Mutations in an antibody Fv directed at a Megasphaera transcriptional regulator

A phenylalanine near the C-terminus, the first of an adjacent pair in a loop, was the most distinctive residue of the site, which also took in neighbouring helices. The target was a helix-turn-helix transcriptional regulator from Megasphaera, possibly a single domain of it, and the binder was a 240-residue antibody Fv. All structures and outcomes here were computed, and no affinity was measured.

Target sequence: MTYSISQARKLRDKRQKDMADYLHIHVQTYRKIEKNPELATIKQAKMISEYLNMPYDNINFNFFNL

Starting Fv: VH: QVQLQESGPGLVKPSETLSLTCTVSGGSISSSFVAWGWIRQPPGKGLEWIGSILHSGSTYYNPSLKSRVTISVDTSKNQFSLKMNSMTAADTAVYYCARVDFLNDDVPISQISPTFSYWGQGTLVTVSS VL: QSALTQPPSVSGAPGQRVAISCTGSSAIFGASNGIHWYQQLPRTAPKLLIYGNSKRPSGVPDRFSGSQSGTSASLVITGLQPEDEADYFCQSVDRSIRTLVFGTGTKVTVL

Here is the predicted structure of the unmutated complex.
Amino acid sequence: MTYSISQARKLRDKRQKDMADYLHIHVQTYRKIEKNPELATIKQAKMISEYLNMPYDNINFNFFNL
Amino acid sequence: QVQLQESGPGLVKPSETLSLTCTVSGGSISSSFVAWGWIRQPPGKGLEWIGSILHSGSTYYNPSLKSRVTISVDTSKNQFSLKMNSMTAADTAVYYCARVDFLNDDVPISQISPTFSYWGQGTLVTVSS
Amino acid sequence: QSALTQPPSVSGAPGQRVAISCTGSSAIFGASNGIHWYQQLPRTAPKLLIYGNSKRPSGVPDRFSGSQSGTSASLVITGLQPEDEADYFCQSVDRSIRTLVFGTGTKVTVL
Repeated sequence: MTYSISQARKLRDKRQKDMADYLHIHVQTYRKIEKNPELATIKQAKMISEYLNMPYDNINFNFFNL
Repeated sequence: QVQLQESGPGLVKPSETLSLTCTVSGGSISSSFVAWGWIRQPPGKGLEWIGSILHSGSTYYNPSLKSRVTISVDTSKNQFSLKMNSMTAADTAVYYCARVDFLNDDVPISQISPTFSYWGQGTLVTVSS
Repeated sequence: QSALTQPPSVSGAPGQRVAISCTGSSAIFGASNGIHWYQQLPRTAPKLLIYGNSKRPSGVPDRFSGSQSGTSASLVITGLQPEDEADYFCQSVDRSIRTLVFGTGTKVTVL
């Protein structure tokens, strides 16, 4: 079962600003990533998985984007 | 160091199904941020990507082969497998399994190009009547 | 039928420089996908040689270098050695047909 980034964030009771602060990016940049996950870098996807304590494969990053 | 080894029959009759297994050692098939792929090479010719799988079971196939290919993973055995039905002489090739890596992790996912960083030694599959 | 085209063969004497081109469509190159290169020694599996156009994995000698410009990528081998006699393949993604693609391959012969 996979969650959107938004669903995963809400499941852990995090605000968008909390995510942006952990990633060291502006909250507007984080909102763009949440809306279009393939704008994230692999490094950012790893940090999101780490911060939310959720396996990468359970979050829909559109990882193998063909 | 991660190692991959193909196993399966070297001879397949026309119209039958190829079944190959890749055993992963020196690392976990459940590793994050990698995929597991199959590539083939007809003798004396080039390389063709068949498909890839994440340990979660999500699959990605070469569109030209998709209708007859199934890739699966067994995380408990640290293995992934290839089934290809309706084999013909044109499918005679060396079949490789490989680990797929995403080595440029500073670019957006939308711009990433996967690499095949670790390869098995390959197994020749001959389709012959 | 490959969307990445390479010369079938190149040759050089020991110590010389050879270059291998890899050309393709804007669907492959215009997406900033990164071009990767593999060396395949006789009767062996391919080995990752260059990734992301120009980056060398650990253990690859610096006489192998890569570059990309426009719709073309290049692998250069300087100081050609007998053990460099192999097939070389470029590789990337073709997002227009949603597949991973290998180049047609180039045989390097050391004279």

Binder residues are marked HC (heavy chain) or LC (light chain) and numbered sequentially along each chain, not by an antibody convention. Unmarked residues belong to the target. Each design was built on the best one so far, called the baseline, and compared with it.

Design 1 combined HC F33→D/HC P108→H/LC R95→N. HC F33, in CDR-H1, had rested against A45, K46, Y56 and F63. HC P108, in CDR-H3, had touched L39, and LC R95, in CDR-L3, had hydrogen-bonded to the N65 backbone. The design came out far behind in the prediction, and the complex could not be modelled reliably. A carboxylate in place of a ring on a largely nonpolar patch was a plausible cause, although the mutations were not separated.

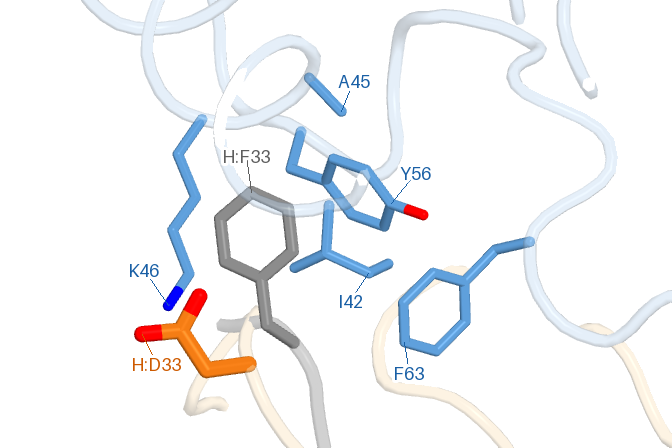
HC F33→D laid onto the earlier pose near I42, A45, K46, Y56 and F63, with the old side chain gray, the new one orange and target residues blue. Each close-up shows one of several predicted models, with close polar atoms joined by dashes; the text follows the consensus of the predictions, so the two can differ.

In design 2, HC Y60→F removed the hydroxyl from a CDR-H2 ring that lay against F64. Predicted affinity stayed about the same, and the baseline was retained. The phenylalanine still met F64, which suggested that the hydroxyl contributed little.

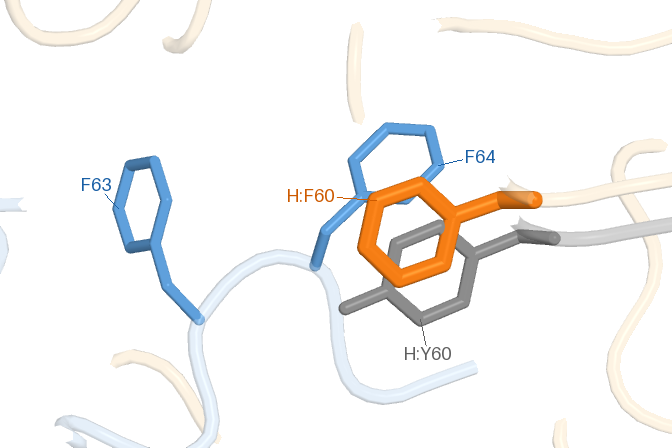
HC Y60→F beside F63 and F64.

Design 3 made HC S58→N, at a CDR-H2 position with no steady hold on the target. It scored level with the baseline and was not adopted. The asparagine found no partner either, as might be expected for an exchange of small polar residues outside the contact surface.

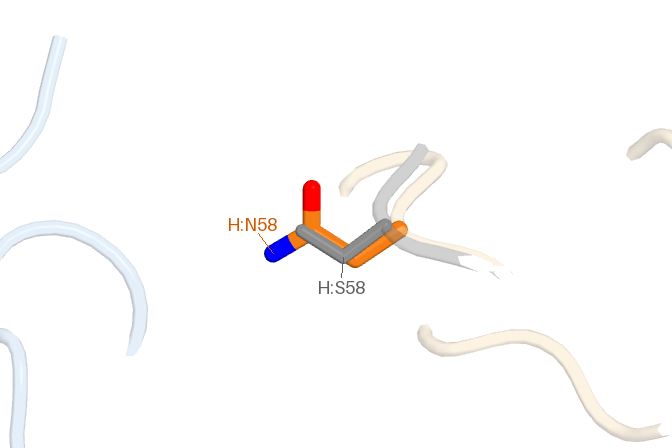
HC S58→N, with no target residue near enough to be drawn.

HC S110→T, in design 4, altered a CDR-H3 serine that touched E38 and hydrogen-bonded to its backbone, in part through its own main chain. The modelled interaction got weaker. Threonine still touched E38 but lost those bonds, and HC W49 and HC S52 came away from F64. The added branch may have disturbed the local conformation needed for backbone pairing.

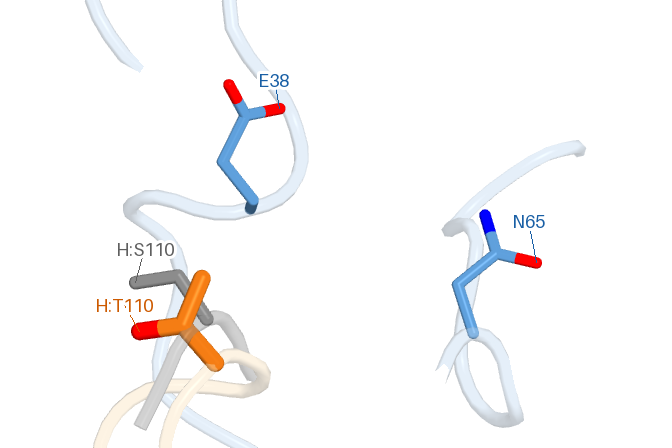
HC S110→T near E38 and N65.

Design 5 tested LC R95→S, shortening the residue that bonded to the N65 backbone. The prediction was essentially unchanged, so the baseline stood. Serine made no lasting contact, implying that this hydrogen bond was dispensable.

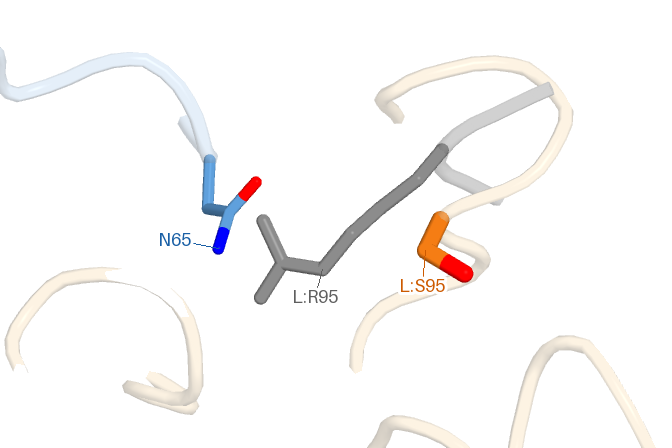
LC R95→S near N65.

Design 6 introduced HC L103→D in CDR-H3, where the leucine had no consistent target contact. It came out ahead in the prediction and became the baseline. The aspartate also lacked a steady partner, while HC W49 left F64 and L66 and LC R95 lost its bond to N65. These contacts did not explain the gain. One possibility was that a negative charge suited the nearby lysines, K43 and K46.

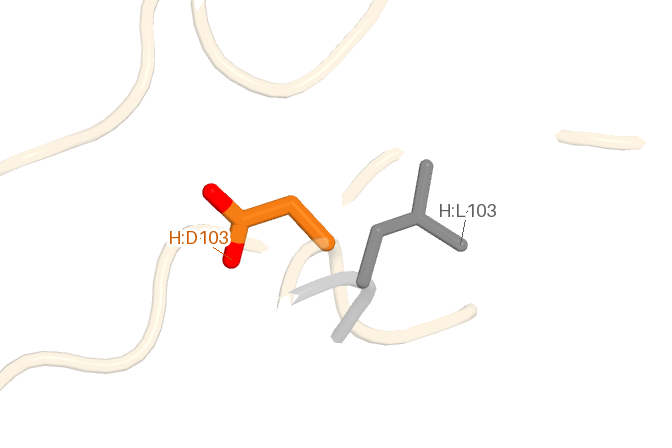
HC L103→D, with no target residue close enough to appear.

In design 7, HC I109→Y replaced a CDR-H3 isoleucine that paired its backbone with E38 and A40 and nestled against E38, F61 and F63. The mutation was expected to reduce affinity greatly, and no dependable binding arrangement emerged. The larger, polar-tipped ring probably could not fit without displacing the backbone that made those bonds.

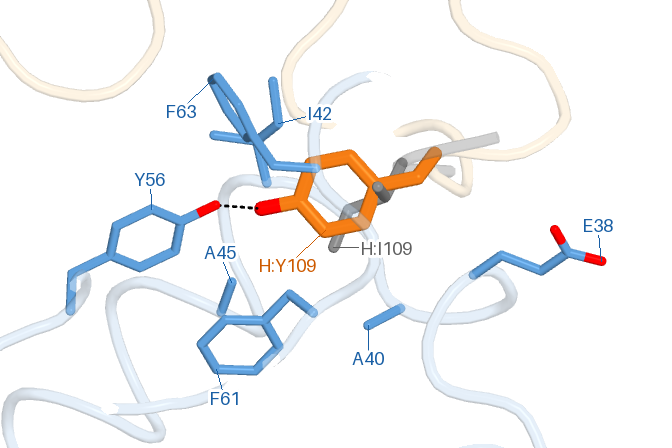
HC I109→Y among E38, A40, I42, F61 and F63.

HC D105→R reversed a CDR-H3 charge in design 8. The aspartate had touched I42, shared a backbone hydrogen bond with K43 and formed a salt bridge with K46. This design scored below the baseline. Arginine held none of those contacts, consistent with repulsion from the lysines that the aspartate had complemented.

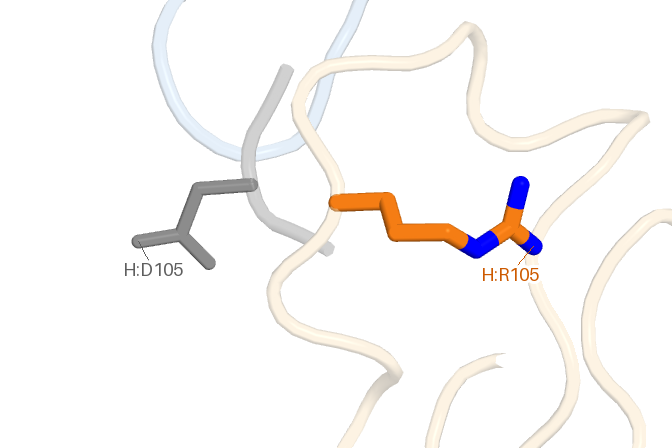
HC D105→R, with the old binder laid onto the new pose and no target residue within drawing range.

Design 9 carried HC L54→K/HC H55→N/HC S110→G. In CDR-H2, HC L54 had touched F64, and HC H55 had both lain against and hydrogen-bonded to D57. HC S110 had been paired with E38. The modelled interaction weakened. The lysine reached the F63 backbone and met both phenylalanines, whereas the asparagine and glycine kept hydrogen bonds to D57 and E38 but no longer sat snugly against them. Lost packing, or a charge beside aromatic rings, could have been responsible.

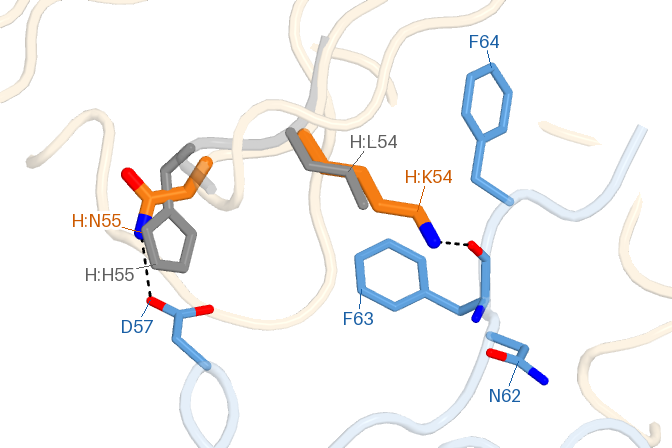
HC L54→K/HC H55→N near D57, N62, F63 and F64, with the old binder laid onto the new pose.

The mutations in design 10 were HC F102→Y/HC I109→V/LC R98→L. HC F102, in CDR-H3, had contacted I42, F63 and F64. HC I109 had held the stretch at E38 and A40, and LC R98 had leaned on L66. The design scored far below the baseline. The tyrosine touched N65 instead of the nonpolar cluster, the valine kept the A40 bond but lost E38 and F61, and the leucine only grazed L66. A hydroxyl poorly suited to that cluster may have contributed, but its effect was not isolated.

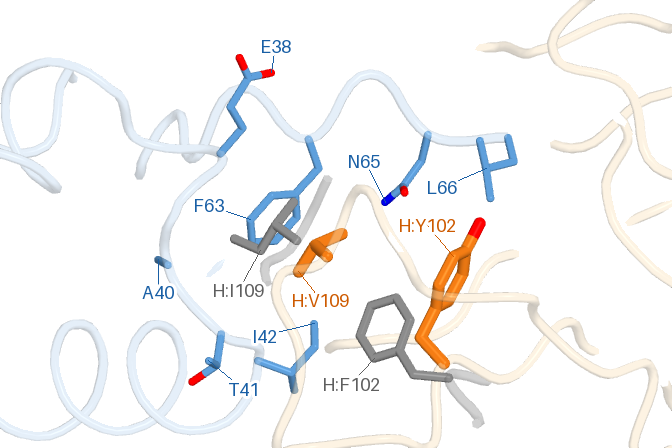
HC F102→Y/HC I109→V near E38, A40, I42, F63 and N65.

Design 11 made LC L100→I at a CDR-L3 residue that just brushed L66. It came out behind in the prediction. The isoleucine brushed F64 instead, and such marginal contacts offered no clear explanation for the loss.

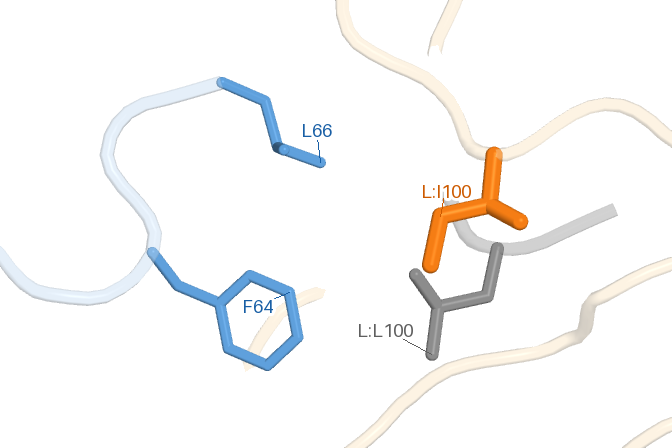
LC L100→I near F64 and L66.

Design 12 brought together HC A35→L/HC S56→N/HC P114→V. HC A35 in CDR-H1 and HC P114 in CDR-H3 had both bordered F64, while HC S56 in CDR-H2 had hydrogen-bonded to D57. The set was expected to reduce affinity. Leucine and valine still met F64, and the asparagine bonded to the D57 backbone, in place of the serine's more extensive bonding. Crowding around F64 or a poorer hold on D57 might have accounted for the result.

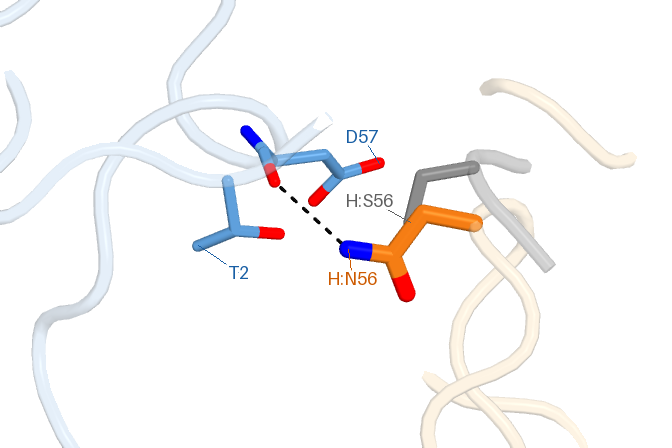
HC S56→N near T2 and D57.

In design 13, HC P108→I replaced a proline that only skimmed E38, L39, A40 and T41. The modelled interaction got stronger, and the mutation was carried forward. Isoleucine settled against L39, although neighbouring HC I109 lost its backbone bond to E38. The branched aliphatic side chain probably covered the target leucine better than the compact proline ring had.

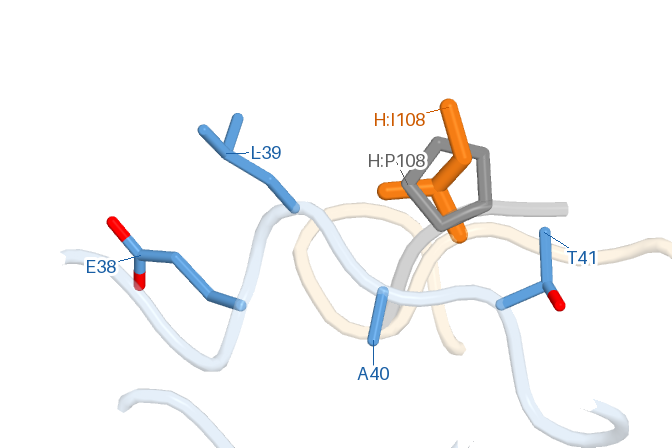
HC P108→I alongside E38, L39, A40 and T41.

Design 14 comprised HC N104→Y/HC I109→F/LC R98→P. HC N104 had lightly touched I42, and LC R98 had rested on L66. HC I109 had fitted against E38, A40, F61 and F63, with a backbone bond to A40. The design fell far behind in the prediction and yielded no trustworthy complex. Together with design 7, this suggested that HC 109 had no room for an aromatic ring, though the other mutations could also have done harm.

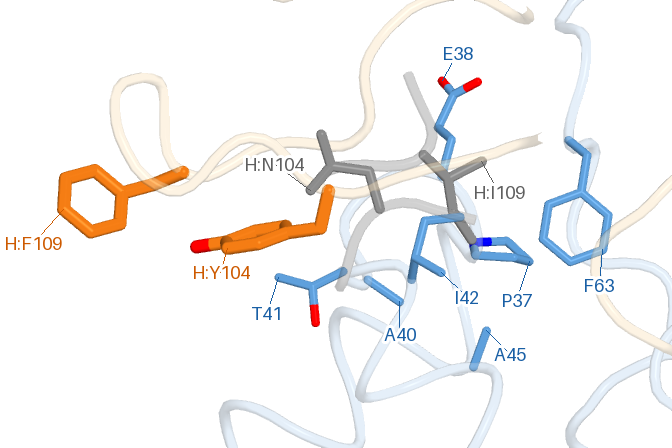
HC N104→Y/HC I109→F laid onto the earlier pose near E38, A40, I42 and F63.

HC F33→P/HC H55→F/LC R95→P made up design 15. HC F33 had spanned I42, A45, K46, Y56 and F63 and bonded to Y56 through its backbone. HC H55 had bonded to D57, and LC R95 had no steady partner in this baseline. The design scored below the baseline. Proline at HC 33 reached only K46 and Y56, the new phenylalanine touched D57 without a hydrogen bond, and the LC proline made no stable contact. Both HC losses were plausible causes, since proline lacks a backbone NH and phenylalanine has no polar side-chain group.

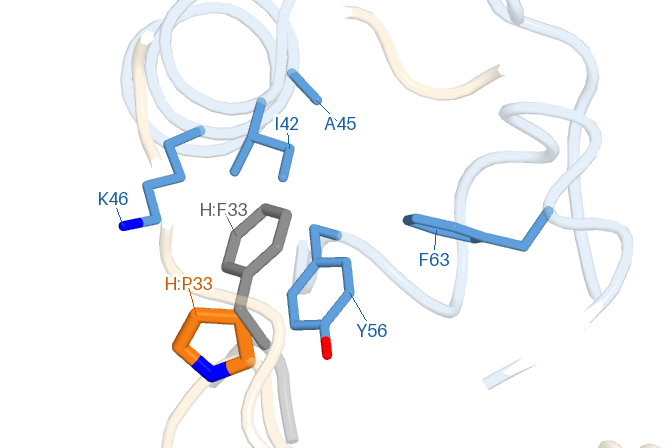
HC F33→P near I42, A45, K46, Y56 and F63.

Design 16 applied HC L54→I/HC D106→N/LC I97→L. HC L54 by then lay against D57, HC D106 grazed T41, and LC I97 had no regular contact. These mutations were expected to enhance affinity and entered the baseline. The new residues touched the target faintly at most. Elsewhere, HC F102 and HC P114 exchanged F64 for L66, and HC S52 bonded to the L66 backbone. A reseating of the target's tail may have helped, but no single mutation could be credited.

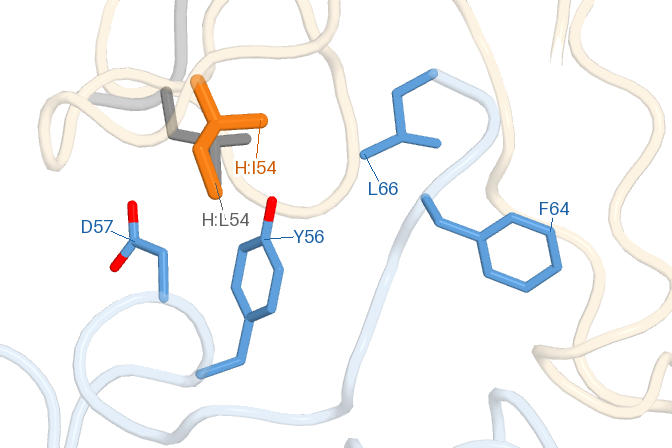
HC L54→I near Y56, D57, F64 and L66.

Design 17 contained HC G57→R/HC P114→Y/HC T115→S. Of the old residues, only HC P114 had a steady contact, with L66. The design scored above the baseline and replaced it. The arginine, in CDR-H2, lay along D57 and hydrogen-bonded to N58 and to the backbones of M1 and D57. The tyrosine bonded to the F63 backbone and covered F64 and L66, while the serine stayed clear of the target. HC A35 and HC W49 also gained contact with F64. Both larger side chains seemed to bridge gaps with suitable chemistry, but their shares of the gain remained unknown.

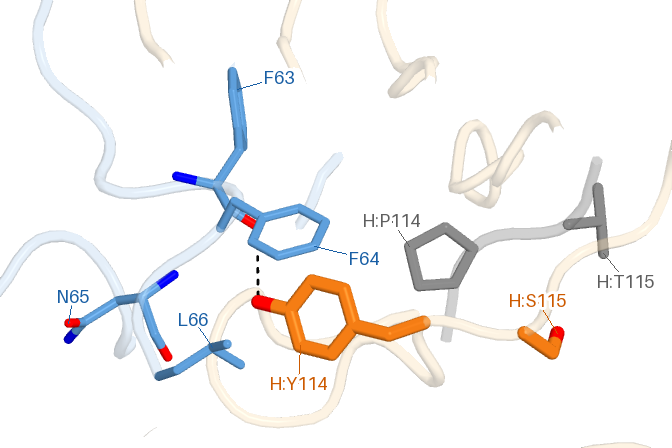
HC P114→Y/HC T115→S near F63, F64, N65 and L66.

In design 18, LC R95→Y replaced an arginine that was again bonded to the N65 backbone. The modelled interaction got weaker. The tyrosine moved onto L66, which lost contact with HC Y114, LC V93 and LC L100. Because serine had been tolerated here in an earlier baseline, crowding by the ring seemed a likelier cause than the missing bond.

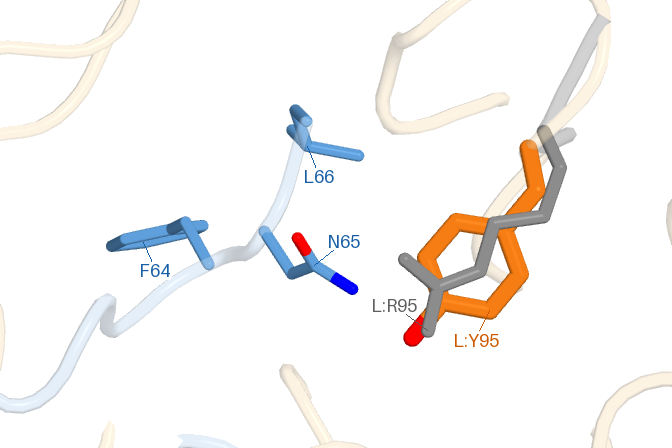
LC R95→Y near F64, N65 and L66.

The best design overall was design 17, which came out far ahead of the starting Fv in the prediction and had a confidently modelled interface. It carried HC L54→I/HC G57→R/HC L103→D/HC D106→N/HC P108→I/HC P114→Y/HC T115→S/LC I97→L. In this complex HC D103 formed a salt bridge with K46, lending some support to the charge explanation for design 6.

Final Fv: VH: QVQLQESGPGLVKPSETLSLTCTVSGGSISSSFVAWGWIRQPPGKGLEWIGSIIHSRSTYYNPSLKSRVTISVDTSKNQFSLKMNSMTAADTAVYYCARVDFDNDNVIISQISYSFSYWGQGTLVTVSS VL: QSALTQPPSVSGAPGQRVAISCTGSSAIFGASNGIHWYQQLPRTAPKLLIYGNSKRPSGVPDRFSGSQSGTSASLVITGLQPEDEADYFCQSVDRSLRTLVFGTGTKVTVL

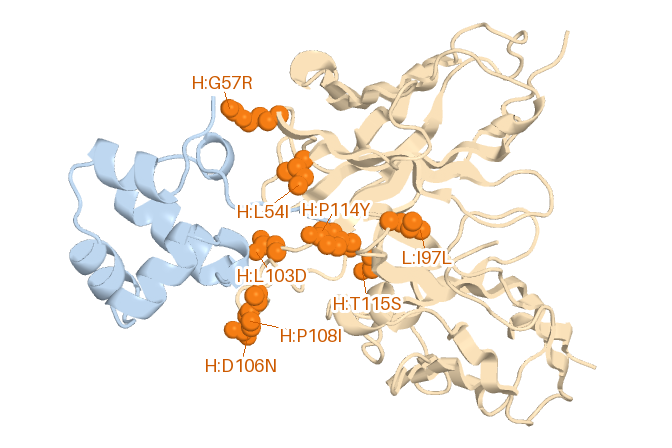
The whole final complex, with the target pale blue, the binder pale orange and side chains that differ from the start shown as orange spheres.

The predictions favored a nonpolar enclosure for F63, F64 and L66, built around aromatic residues at HC 33, HC 102 and HC 114, although those positions were changed only alongside others. Along the stretch from E38 to K46, they favored a CDR-H3 able to pair with the target backbone, with isoleucine at HC 108 against L39, isoleucine at HC 109, serine at HC 110, and aspartates at HC 103 and HC 105 facing K46. Near D57 and N58, the best model used hydrogen-bonding side chains, histidine at HC 55 and arginine at HC 57, again on evidence from combined mutations. The predictions argued against an aromatic ring at HC 109, a positive charge at HC 105, threonine at HC 110, isoleucine at LC 100 and a bulky ring at LC 95, where it appeared to compete for L66.